# Reading a nanobody interface on isoleucyl-tRNA synthetase, one step at a time

The residue to look at first is a phenylalanine on the target, because much of the nanobody gathers around it. Next to it are an arginine, a valine and, a little further on, a leucine. This makes a greasy patch with charged neighbors. The target is isoleucyl-tRNA synthetase from a gammaproteobacterium (possibly just one domain of it), the enzyme that loads isoleucine onto its tRNA.

The structures here are modelled, and every effect on binding comes from a computed interface score, not from an experiment.

Target sequence: MNDDFWDELLKVRGEVNKVIEQARADKKVGGSLEAAVTLYADADLAAKLNALGDELRFVLLTSGANVADYASASADAQQSELLKGLKVALE

Starting nanobody: QVQLQESGGGLVQPGGSLRLSCAASGSLSSADLVGWYRQAPGKQRELVAAIQIGGPDEYADSVKGRFTISRDNAKNTVYLQMNSLKPEDTAVYYCTALRFRGLLFYWGQGTQVTVSS

Numbering runs straight along each chain. The key phenylalanine is F58 of the target, flanked by R57 and V59, with L61 close by. In the starting design, the binder's L33, Y37, L47, T96, L98 and F105 all pack against F58. Elsewhere, Q52 hydrogen-bonds to the target's R13, E58 pairs with R24, and F100 and L103 reach toward W6 and its neighbors. Each step below changes the working design, meaning the best one so far.

## CDR2 over R13, CDR3 over F58

The first step combines Q52N/P56R in CDR2 with T96F in CDR3. Predicted binding is stronger, so all three are carried forward. N52 keeps the hydrogen bond to R13 and the packing on L61. R56, where proline had only light contact with R24, now forms a salt bridge with E21, though it also sits near the like-charged R24. F96 still packs on F58, with R45 and W107 now joining it there. A larger aromatic side chain on a greasy patch plausibly helps, but the three mutations can't be separated.

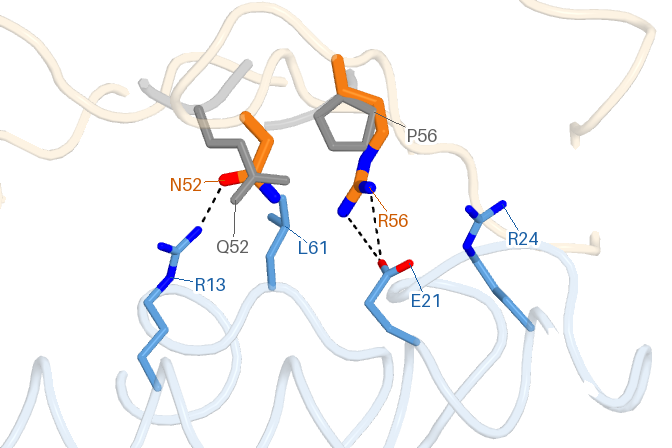
Q52N and P56R near the target's R13, E21, R24 and L61, with the old side chains in gray, the new ones in orange and the target's residues in blue. Throughout, dashed lines are the polar contacts of just the one model drawn; the description keeps to bonds found in a majority of the models.

The second step is L33M/Y59R/L98V, touching CDR1, CDR2 and CDR3. By the score it is inferior, and the working design stays. M33 packs on V59 and L61, which L33 had touched only lightly. R59 loses its predecessor's slight contact with E34, V98 no longer reaches V59, and the unchanged N52 drops its hydrogen bond to R13. These contacts don't show which mutation is responsible.

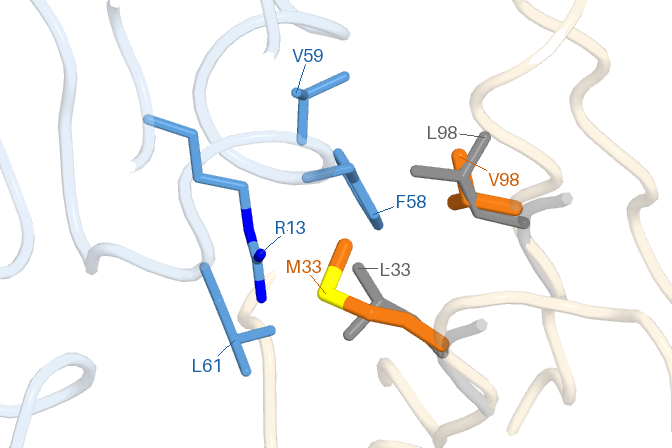
L33M and L98V beside the target's R13, F58, V59 and L61.

Next comes E58A/F96L/G102Y, one mutation in CDR2 and two in CDR3. The predicted loss is large, and nothing is kept. Until now E58 has hydrogen-bonded to the backbone of S32 and packed on L33 and L61, F96 has packed on F58, and G102 has grazed M1 and W6. The variant can't be placed reliably, so its new contacts are unknown. One likely factor is that alanine's side chain can't make a hydrogen bond.

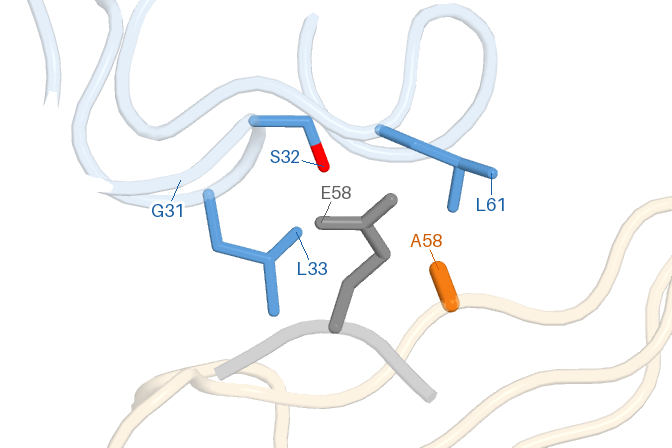
E58A near the target's G31, S32, L33 and L61.

## CDR1 and the CDR2 loop

The fourth step is L28I/L33I in CDR1 with G102M in CDR3. The score hardly moves, and the working design is unchanged. Residue 28 has no steady target contact in either form. I33 packs on L61, M102 packs on W6, and the unchanged I53 now packs on R13. Isoleucine matches leucine in size and polarity, which may be why so little changes.

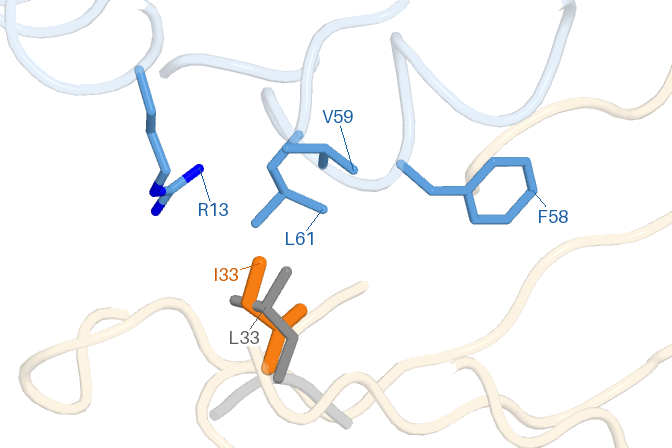
L33I among the target's R13, F58, V59 and L61.

The fifth step, I53S/D57L/L98V, changes two CDR2 positions and one in CDR3. It is superior by the score, and all three mutations join the working design. S53 hydrogen-bonds to R13, which I53 had only brushed. L57, like D57, has no steady contact. V98 merely grazes F58, having given up V59, while L33 now packs on V59 and F96 on L61. Swapping a greasy side chain for a polar one beside an arginine is a reasonable explanation, though not an isolated one. L98V also appeared in the losing second step, so its own effect stays open.

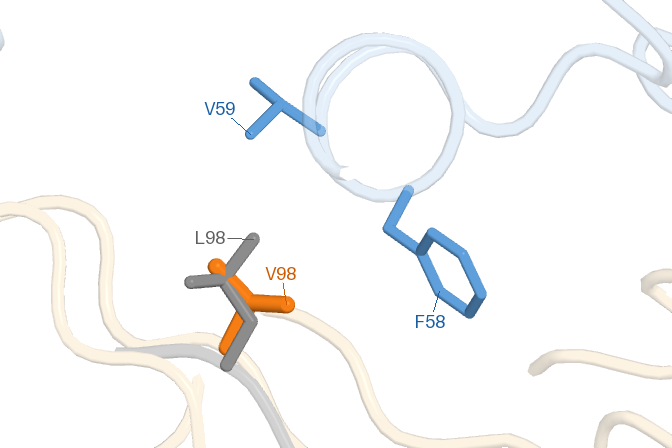
L98V near the target's F58 and V59.

The sixth step is R56E in CDR2 with F96T/R101P in CDR3. Predicted binding is far weaker, and the mutations are dropped. R56 was sitting close to the like-charged R24, F96 was packing on F58 and L61, and R101 was packing on W6. No trustworthy placement emerges for the variant. On charge alone, E56 ought to suit R24, so that can't be the whole story. Threonine's smaller side chain offers F58 less to pack against, which may contribute.

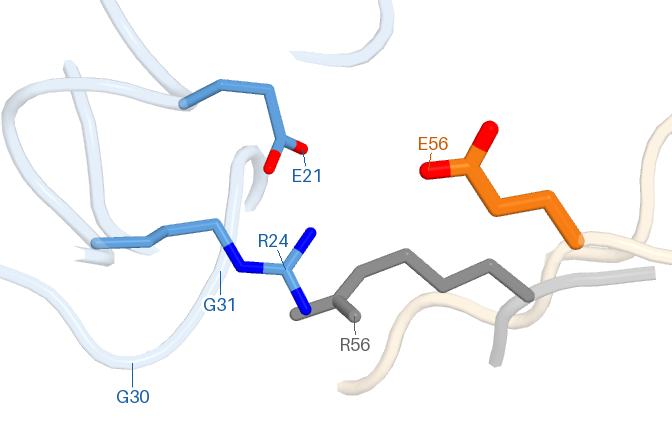
R56E near the target's E21, R24, G30 and G31.

## The R13 hydrogen bonds and the W6 end

Now N52M in CDR2 joins F96W/L103E in CDR3. The score calls it inferior, so the working design stands. M52 still packs on L61 but loses the hydrogen bond to R13, and S53 loses its own bond to R13 as well. W96 packs on F58 and L61 just as F96 did. E103 has no steady contact, where L103 packed on F5 and L9. Methionine is a poor hydrogen-bonding partner for arginine, which probably accounts for part of the loss.

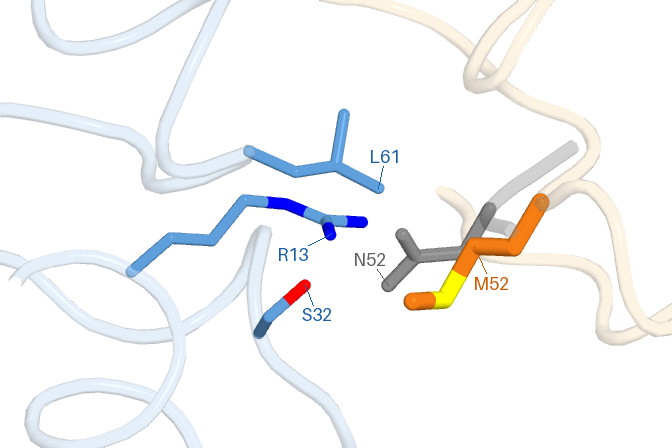
N52M beside the target's R13, S32 and L61.

The eighth step is N52Q/R56S in CDR2 with R101P in CDR3. It brings a large predicted loss and is not kept. Q52 packs on L61 without bonding to R13, and S53 loses its R13 bond too. S56 touches nothing steadily, so removing the like charge near R24 brings no visible benefit. P101 still packs on W6. Glutamine did bond to R13 in the starting design, so its chemistry alone doesn't explain the result.

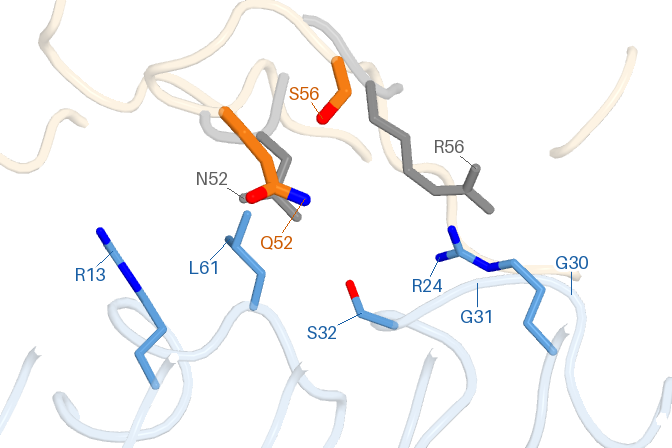
N52Q and R56S near the target's R13, R24, G30, G31, S32 and L61.

## The pocket around A50, E58 and F105

A50I/E58L in CDR2 and F105K in CDR3 come next. Predicted binding falls sharply, and the working design is retained. A50 was packing on L61, E58 was hydrogen-bonding to the S32 backbone and packing on L33, and F105 was packing on E55 and V59. The modelled complex is too uncertain to show what replaces them. Lysine could in principle pair with E55, but leucine can't supply the hydrogen bond E58 made, a likely part of the cost.

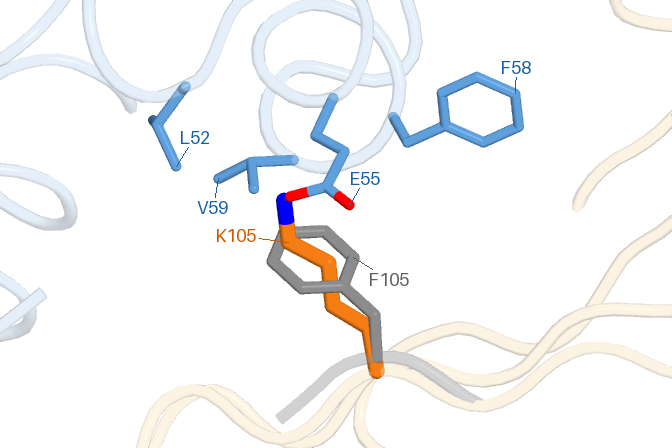
F105K, laid onto the earlier design's pose, near the target's L52, E55, F58 and V59.

The tenth step is L33D in CDR1 with V98P/G102H in CDR3. This is far inferior by the score, and nothing carries over. D33 gains a salt bridge with R13 and still packs on L61, but V59 is lost. P98 makes only passing contacts, and H102 makes none that last. E58 gains a salt bridge with R24, while N52 and S53 both let go of R13. A charged side chain next to greasy V59 and L61 is a plausible burden that the new salt bridge doesn't offset.

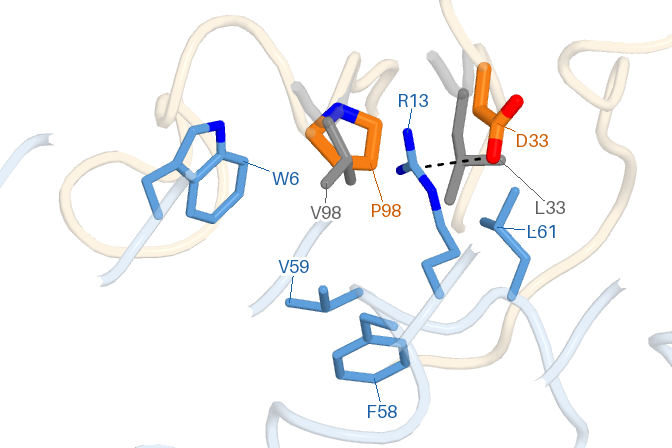
L33D and V98P near the target's W6, R13, F58, V59 and L61, with the old binder laid onto the new pose.

Then come L33I in CDR1, E58D in CDR2 and F96T in CDR3. The predicted loss is again large, and the working design stays put. The positions at stake are L33 on V59 and L61, E58 on S32 and L33, and F96 on F58 and L61. With no dependable pose, the new contacts can't be read. Threonine is smaller and more polar than phenylalanine, so weaker packing on F58 is a fair guess.

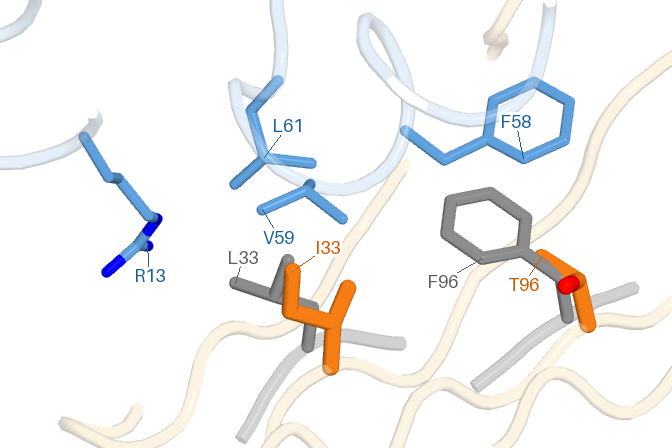
L33I and F96T beside the target's R13, F58, V59 and L61.

The twelfth step stays within CDR2: A50L/S53Q/E58T. Predicted binding is much weaker, and all three are discarded. A50 had packed on L61, S53 had hydrogen-bonded to R13, and E58 had held the S32 backbone. The model doesn't settle on an arrangement for the variant. Threonine is shorter than glutamate and uncharged, so it may not replace E58's reach.

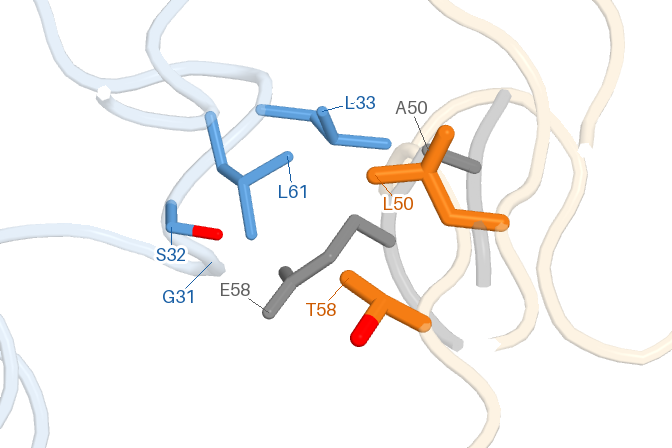
E58T and A50L near the target's G31, S32, L33 and L61.

## The charged rim and the far end of CDR3

S53E/R56F in CDR2 and G102F in CDR3 form the next step. The score stays about level, so the working design isn't replaced. E53 exchanges the hydrogen bond to R13 for a salt bridge, as opposite charges would suggest. F56 has no steady contact, and F102 packs on D3. Meanwhile N52 loses both R13 and L61, which may cancel whatever E53 gains.

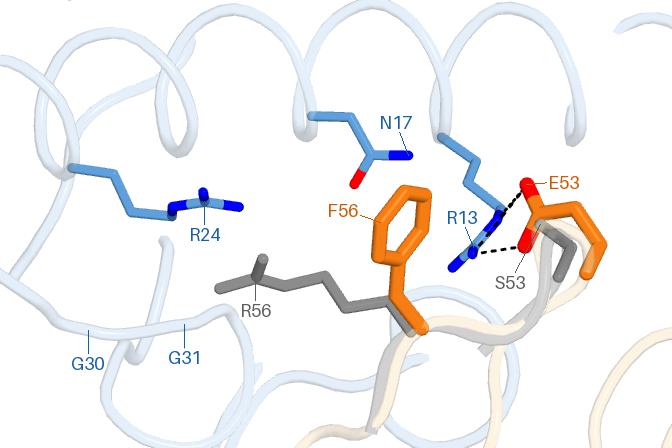
S53E and R56F near the target's R13, N17, R24, G30 and G31.

The fourteenth step pairs L33I in CDR1 with L57I/E58D in CDR2. The result is a predicted loss, and the mutations go no further. I33 packs on V59 and L61 as leucine did, and residue 57 still touches nothing steadily. D58 keeps a hydrogen bond to S32 and its packing on L33. The visible damage is elsewhere: N52 loses R13 and L61, and S53 loses R13. Aspartate's shorter side chain may pull the loop out of place, but that is only an inference.

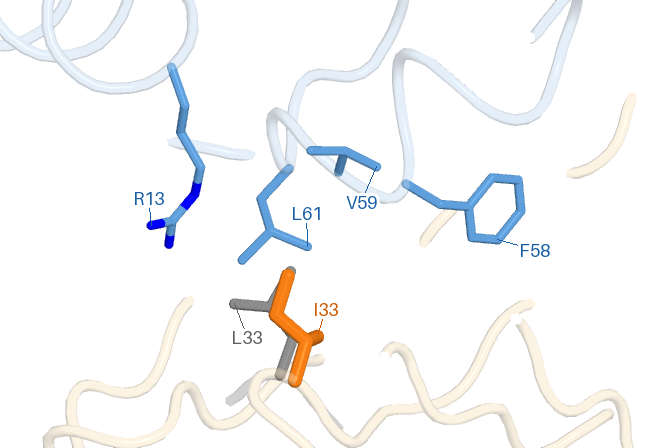
L33I beside the target's R13, F58, V59 and L61.

Next is L28I/V34I in CDR1 with L103R in CDR3. Predicted binding is stronger, and all three enter the working design. None of the new side chains has a steady target contact, and L103 even gives up F5 and L9. The gains come from unchanged neighbors: R101 forms a salt bridge with D7, and L104 packs on W6 and V59. The opposite charges of R101 and D7 fit the improvement, but how the mutations bring it about isn't visible.

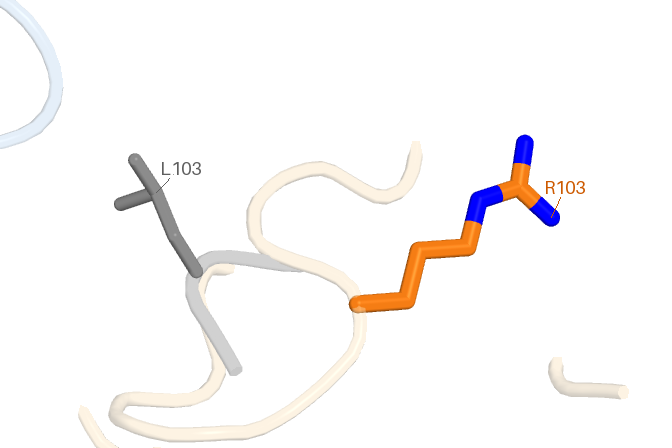
L103R, with the old binder laid onto the new pose and no target residue close enough to be drawn.

The sixteenth step is A50W in CDR2 with F100D/F105V in CDR3. It is far inferior by the score, and the working design holds. A50 was packing on L61, F100 on W6, L10 and R13, and F105 on E55 and V59. The variant has no pose worth interpreting. Aspartate is small and charged, a poor stand-in for phenylalanine against W6 and L10.

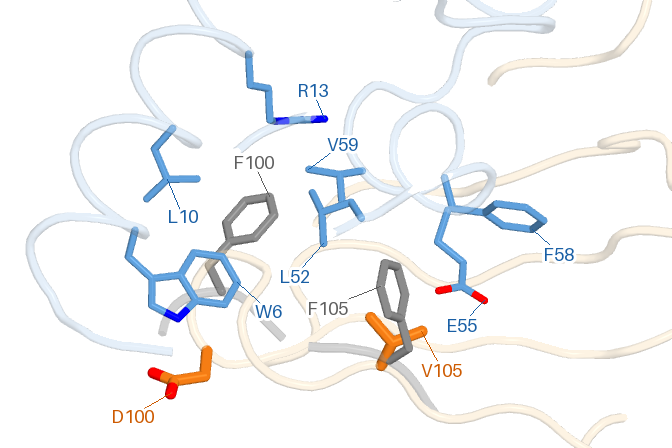
F105V and F100D, laid onto the earlier design's pose, near the target's W6, L10, R13, L52, E55, F58 and V59.

R56H/Y59W in CDR2 and F100V in CDR3 follow. The predicted loss is large, and none is kept. In the working design R56 now packs on R24 despite the like charge, and its side chain hydrogen-bonds to the backbone of G30. Y59 only skims L33 and E34, while F100 covers W6, L10 and R13. The replacement contacts can't be made out. Valine lacks phenylalanine's size and aromatic ring, a probable handicap beside W6.

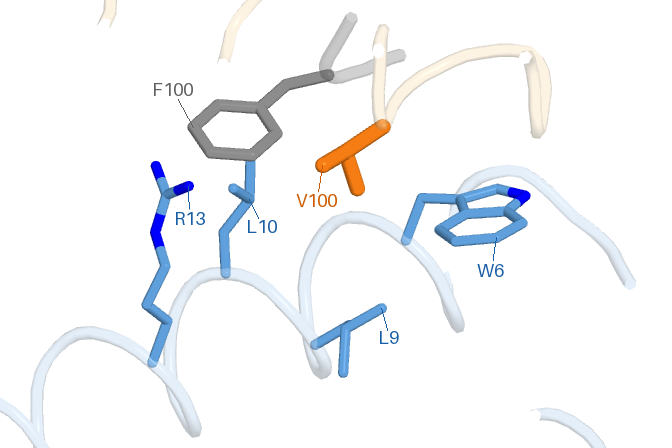
F100V near the target's W6, L9, L10 and R13.

Another all-CDR2 step is A50I/N52D/R56D. Predicted binding drops a long way, and the working design is untouched. These positions had supplied packing on L61, the hydrogen bond to R13, and the contacts with R24 and G30. Two new aspartates near target arginines look attractive on charge alone, yet the variant can't be positioned with confidence, and the contacts offer no explanation.

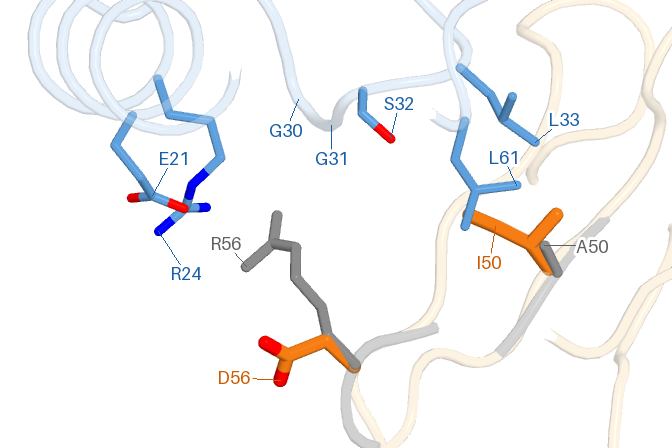
R56D and A50I, laid onto the earlier design's pose, near the target's E21, R24, G30, G31, S32, L33 and L61.

R56Q in CDR2 now joins R99Y/F105M in CDR3. By the score this is far inferior, and it isn't adopted. Q56 only brushes R24 and loses G30. Y99 has no steady contact, where R99 had skimmed W6. M105 still packs on E55 and V59. E58 gains a salt bridge with R24, but N52 loses R13 and L61, and R101 loses D7. Losing those polar links probably outweighs the one gained.

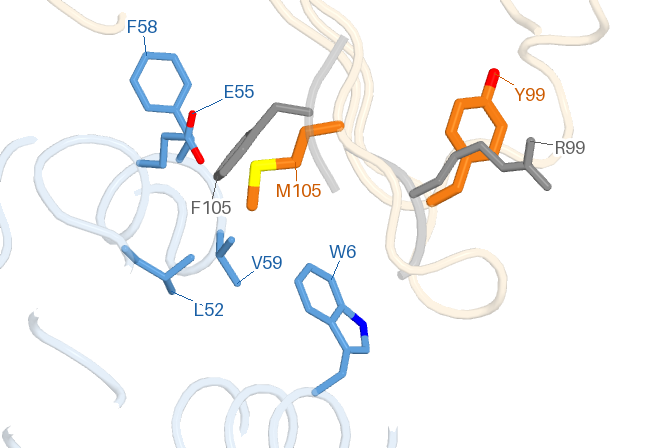
F105M and R99Y near the target's W6, L52, E55, F58 and V59.

## The whole interface

The best design overall is the one that took up L28I/V34I/L103R, on top of the two earlier improving sets. Its predicted binding is far stronger than the starting design's, and its modelled interface is confident.

Final nanobody: QVQLQESGGGLVQPGGSLRLSCAASGSISSADLIGWYRQAPGKQRELVAAINSGGRLEYADSVKGRFTISRDNAKNTVYLQMNSLKPEDTAVYYCFAVRFRGRLFYWGQGTQVTVSS

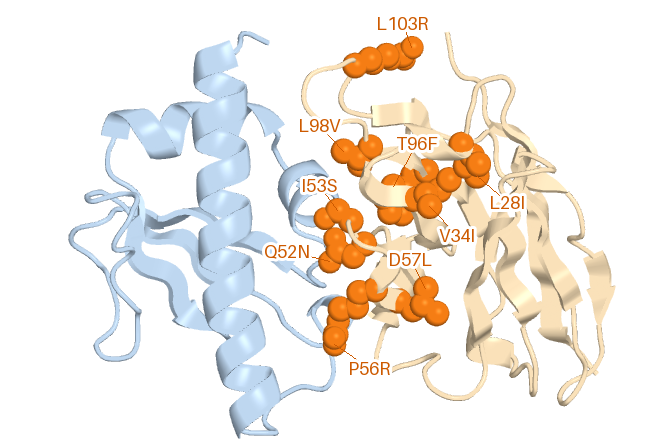
The whole final complex, with the target in pale blue, the binder in pale orange and the side chains that differ from the start as orange spheres.

## What this target wants from a binder

Around F58, the predictions favor large greasy side chains. F96 arrived in an improving set, and the sets replacing it with leucine, threonine or tryptophan all lost. Tryptophan kept the same contacts, so its share of the blame is doubtful. F105 and F100 likewise appear only in losing sets when replaced. At 33, leucine or isoleucine seems suitable, while aspartate came with a large loss.

Over R13, small polar side chains look best: N52 and S53 both hydrogen-bond to it, and E53 held level through a salt bridge. At 58, glutamate is the safest choice, since alanine, leucine, threonine and aspartate all came in losing sets. A50 is probably best left small, as every larger replacement accompanied a large loss.

R56 is less clear-cut. It arrived with a gain, and most replacements lost, but phenylalanine there left the score about level. Near W6 and D7, the predictions favor keeping R101, since both sets with proline there lost badly. R103 helps, if at all, without touching the target.

The main things to avoid are shrinking the aromatics, enlarging A50 and trusting charge matching alone. Because the mutations always came in threes, each of these lessons is a lean, not a proof.